Interviewer: A helical tryptophan stands out on our target, the uncharacterized Escherichia coli protein YqjK.

The target reads: MSSKVERERRKAQLLSQIQQQRLDLSASRREWLETTGAYDRRWNMLLSLRSWALVGSSVMAIWTIRHPNMLVRWARRGFGVWSAWRLVKTTLKQQQLRG

The starting 94-residue minibinder reads: DPEIERLERKRRYILFLRREIERLQRVFKRLVRGTARAARRIKRKLKKVLEEGGSEEELEAIAAEAPAAALHFAYHFHEFMKEAEALLPLIDQV

How are its variants judged?

Designer: Every structure and effect here comes from a computed model of the interface, with nothing measured. Each trial mutates the incumbent, the best binder so far.

Interviewer: What do you predict I91V does to target engagement?

Designer: Probably nothing. In the binder's second helix, the smaller valine still reaches target Leu25 and Arg29. The start remains the incumbent.

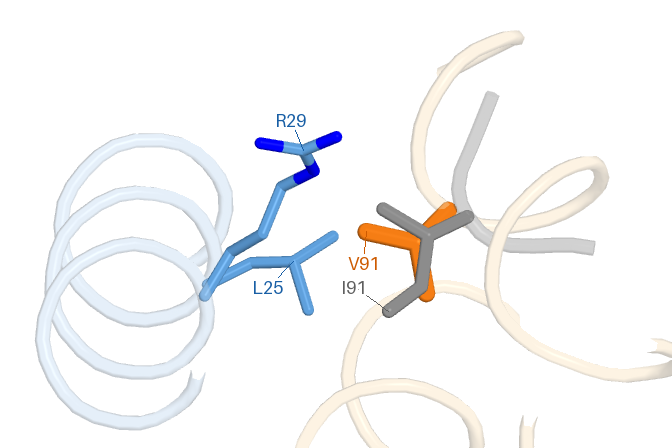
I91V beside target Leu25 and Arg29, with the old side chain gray, the new orange and target residues blue. In every panel, a dashed line is a polar contact in that particular model; the text goes by what most predictions agree on, which may be fewer bonds.

Interviewer: What does T35E do to the strength of the complex?

Designer: It is predicted to strengthen it, and is carried forward. This first-helix threonine has no steady partner, and glutamate only grazes target Leu47 and Ser51. New packing elsewhere, including binder Gln25 against target Glu31, may contribute, but the local contacts explain little.

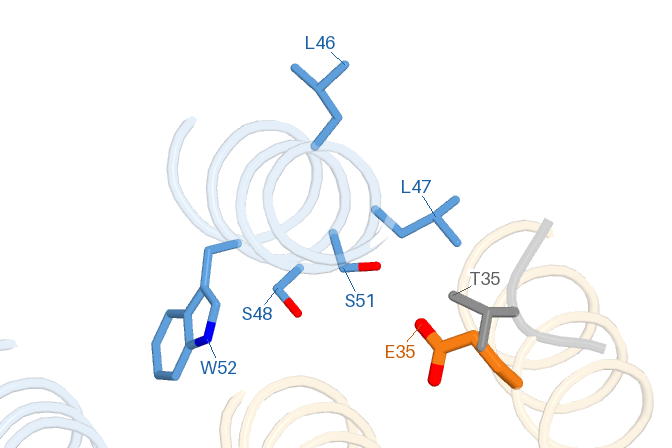
T35E with target Leu47, Ser51 and Trp52.

Interviewer: Would Q25M/K29R lose grip on the target?

Designer: No, its modelled grip stays about the same. Methionine keeps glutamine's packing against target Glu31 and Trp32 but loses the hydrogen bond to Glu31, while arginine adds a salt bridge there. The two may offset each other, and neither is kept.

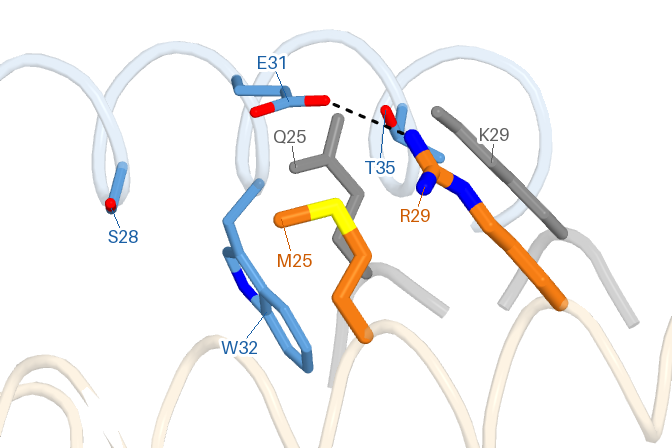
Q25M/K29R with target Glu31 and Trp32.

Interviewer: Does I14L/P67V lose affinity?

Designer: No, predicted affinity is preserved. In the first helix, leucine trades target Leu25 for Ile18. In the second, valine keeps proline's contact with target Trp52 and adds Val81. The incumbent stands.

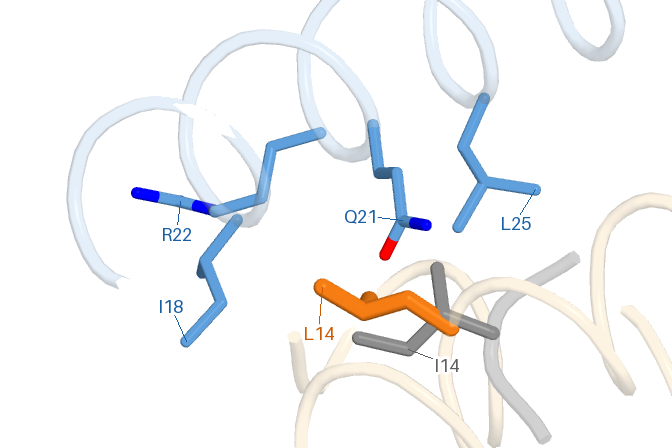
I14L with target Ile18, Gln21, Arg22 and Leu25.

Interviewer: How should K10E affect engagement?

Designer: Probably very little, so it is left behind. Lysine only brushes target Ile18, whereas glutamate packs there and pairs with target Arg22. However, binder Arg18 loses its salt bridge to target Asp24, perhaps cancelling the benefit.

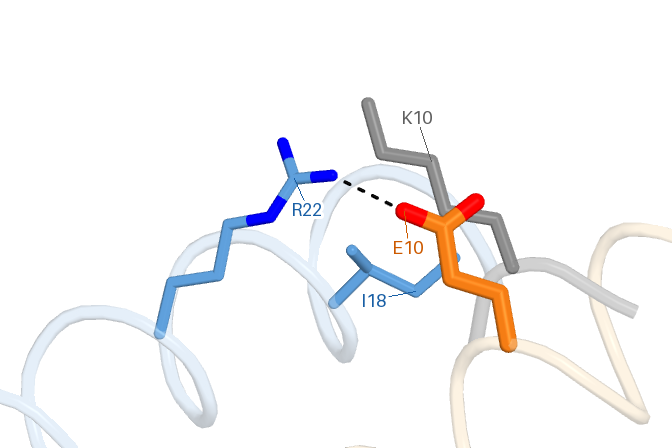
K10E with target Ile18 and Arg22.

Interviewer: What does I14L/L15A/F28Y/F80L do to the complex's strength?

Designer: It strengthens the modelled complex and becomes the incumbent. Tyrosine keeps phenylalanine's contacts with target Thr35, Thr36 and Tyr39 and adds Trp32. From the second helix, binder Leu80 retains target Trp32 but gives up Thr36. Binder Leu14 trades target Arg22 and Leu25 for Ile18, while position 15 still only skims target Gln21. Repacking around the tryptophan may help, but no single mutation can take the credit.

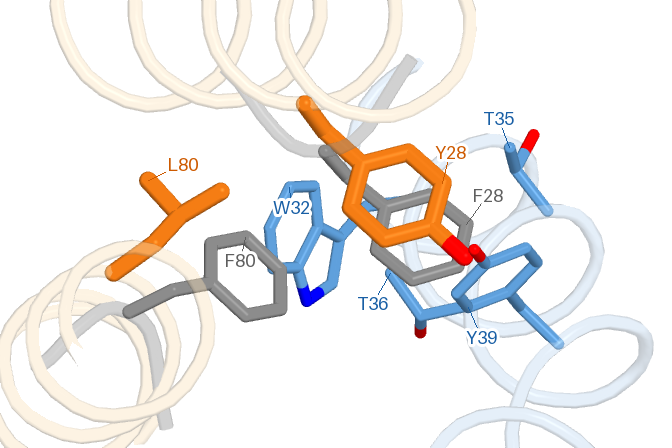
F28Y/F80L with target Trp32, Thr35, Thr36 and Tyr39.

Interviewer: Would R18L/A64E loosen the grip?

Designer: No, the predicted grip tightens slightly, and both are kept. Leucine gives up arginine's salt bridge to target Asp24 but packs against Asp24 and Leu25. In the second helix, glutamate replaces an unengaged alanine and pairs with target Arg77. Either the nonpolar packing or the new charge pair could be responsible.

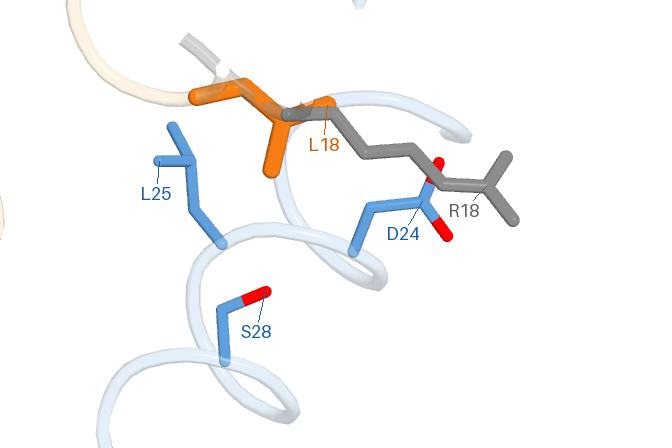
R18L with target Asp24, Leu25 and Ser28.

Interviewer: Does L14I/L24Q/Q25M/A39F cost affinity?

Designer: No, computed affinity holds, as does the incumbent. Phenylalanine covers target Ser51, Trp52 and Val55, where alanine hardly reaches Trp52. But isoleucine loses target Ile18 and Leu25, and methionine drops a hydrogen bond to target Thr35. Binder Gln24 meets target Trp32, as leucine does.

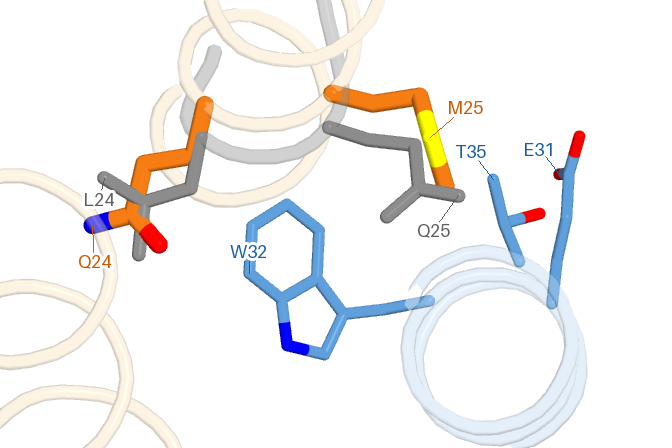
L24Q/Q25M with target Glu31, Trp32 and Thr35.

Interviewer: What is your forecast for engagement with F77M?

Designer: Probably no change. The second-helix ring rests against target Tyr39, while methionine merely grazes target Asn44. New hydrogen bonds from binder Glu35 to target Ser48 and Trp52 may compensate. Phenylalanine stays.

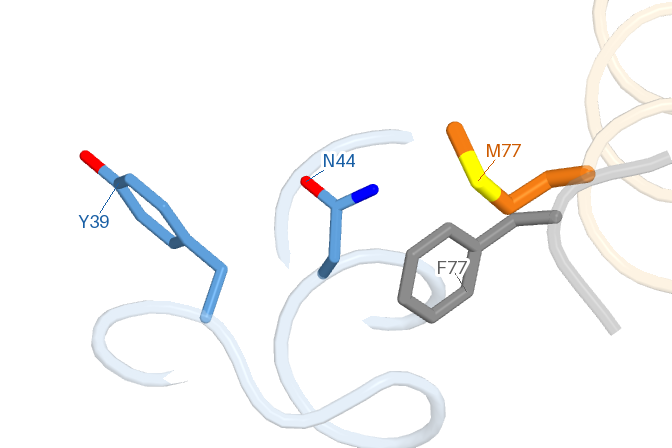
F77M with target Tyr39 and Asn44.

Interviewer: How does K43A affect the strength of the complex?

Designer: Nothing notable is predicted, so lysine remains. Shortening this first-helix side chain removes its packing against target Trp52. The binder shifts, and its Glu35 pairs with target Arg50, possibly making up the difference.

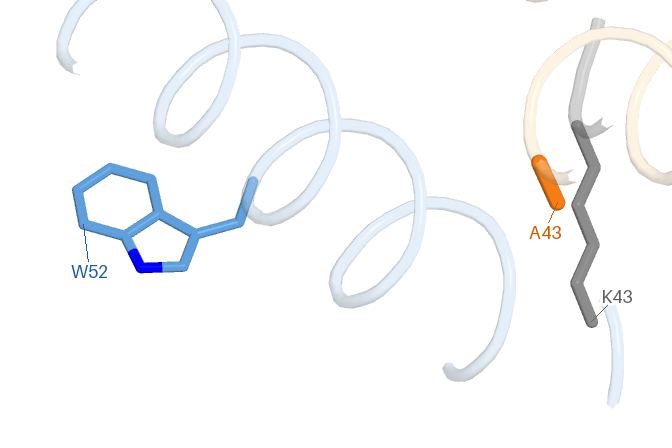
K43A with target Trp52.

Interviewer: If L18I/A74M were made, would it lose grip?

Designer: No, much the same grip is expected. Isoleucine keeps target Leu25 and swaps Asp24 for Gln21, while methionine touches target Trp43, as alanine already does. The extra bulk seems to add little, and neither is adopted.

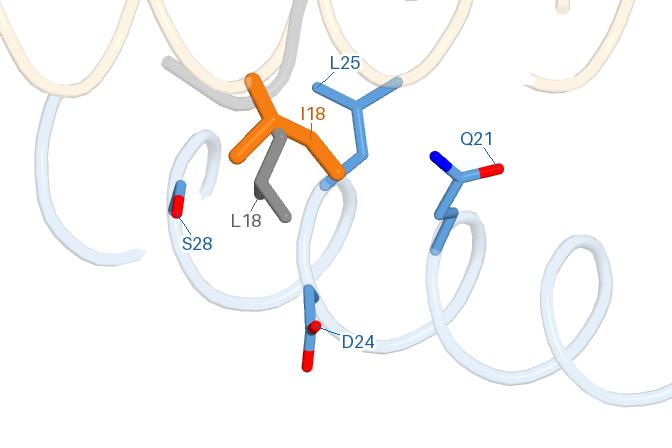
L18I with target Gln21, Asp24 and Leu25.

Interviewer: Does I4Q/I21Y lose affinity?

Designer: Yes, predicted affinity falls sharply, so the incumbent stays. Binder Ile4 packs against target Arg7, whereas glutamine only skims target Arg10, Lys11 and Leu14. Tyrosine keeps isoleucine's contacts with target Ser28 and Trp32, hydrogen-bonds to their backbone and reaches Arg29, yet the binder shifts. The ring may be too bulky there, though the loss could also come from I4Q.

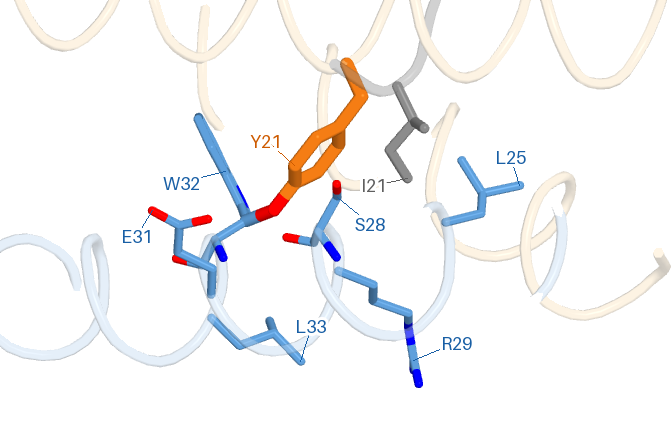
I21Y with target Ser28, Arg29 and Trp32.

Interviewer: What should L14T mean for engagement?

Designer: Probably no real change, and leucine is retained. The smaller, polar threonine keeps target Gln21 but loses Ile18 and Leu25. The binder resettles with its Arg11 against target Ile18, which may cover the loss.

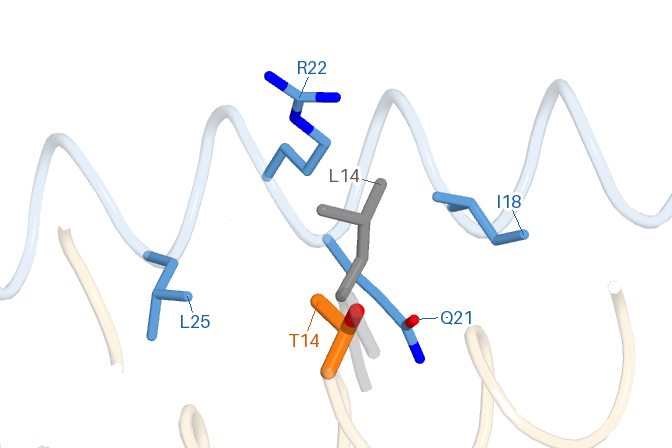
L14T with target Ile18, Gln21 and Leu25.

Interviewer: What does E35I do to the complex's strength?

Designer: Nothing notable in the prediction. Glutamate just brushes target Leu46, while isoleucine packs against target Trp43 and Leu47. Polar links to target Glu31 and Thr35 disappear elsewhere, perhaps balancing that hydrophobic gain. Glutamate stays.

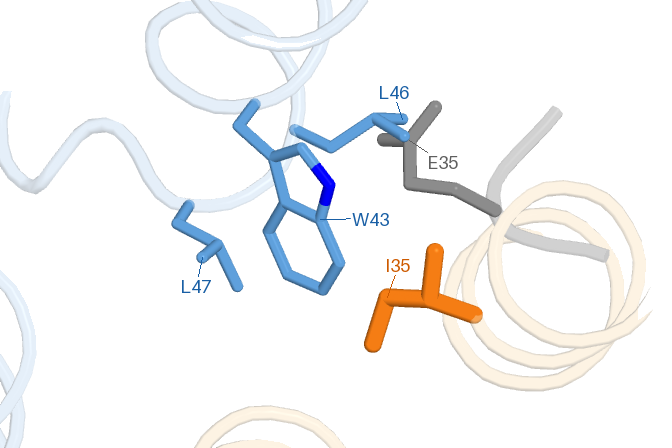
E35I with target Trp43, Leu46 and Leu47.

Interviewer: Would A15H lose grip?

Designer: No, its computed grip is about the same. Although the binder shifts, histidine, like alanine, makes only glancing contact with target Gln21, suggesting a peripheral position. Alanine remains.

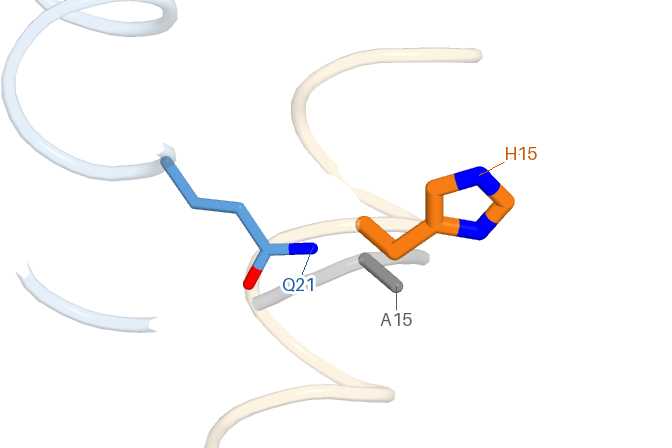
A15H with target Gln21.

Interviewer: Which design ranks best overall?

Designer: The one carrying I14L/L15A/R18L/F28Y/T35E/A64E/F80L. It is predicted to bind far better than the start, with moderate confidence in the interface.

Its sequence is: DPEIERLERKRRYLAFLLREIERLQRVYKRLVRGEARAARRIKRKLKKVLEEGGSEEELEAIAEEAPAAALHFAYHFHELMKEAEALLPLIDQV

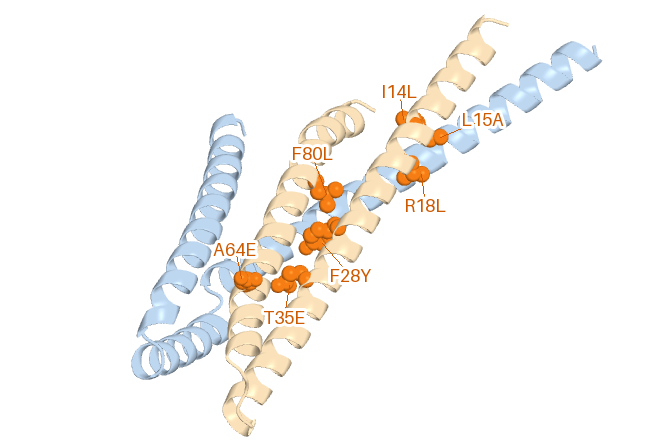
The final complex, with the target pale blue, the binder pale orange and side chains that differ from the start as orange spheres.

Interviewer: What does this target want from a binder?

Designer: The predictions favor a long, largely nonpolar face. Binder Leu7, Leu14, Leu17 and Leu18 line the target from Leu14 to Leu25. Both binder helices then surround target Trp32, using aliphatic Ile21, Leu24, Leu80 and Leu88, flexible Met81, small Ala84 and aromatic Tyr28. Acidic side chains meet the target's basic ones: binder Glu3 with Lys11, Glu8 with Arg10, Asp92 with Arg29, and Glu60 and Glu64 with Arg77.

Glutamate is favored over threonine at binder position 35, although isoleucine does about as well as glutamate. Binder positions 14, 15, 43, 77 and 91 tolerate the substitutions tried. The predictions argue against combining a polar glutamine at binder position 4 with a bulky tyrosine at 21, and against assuming that an extra salt bridge or more packing improves the whole interface.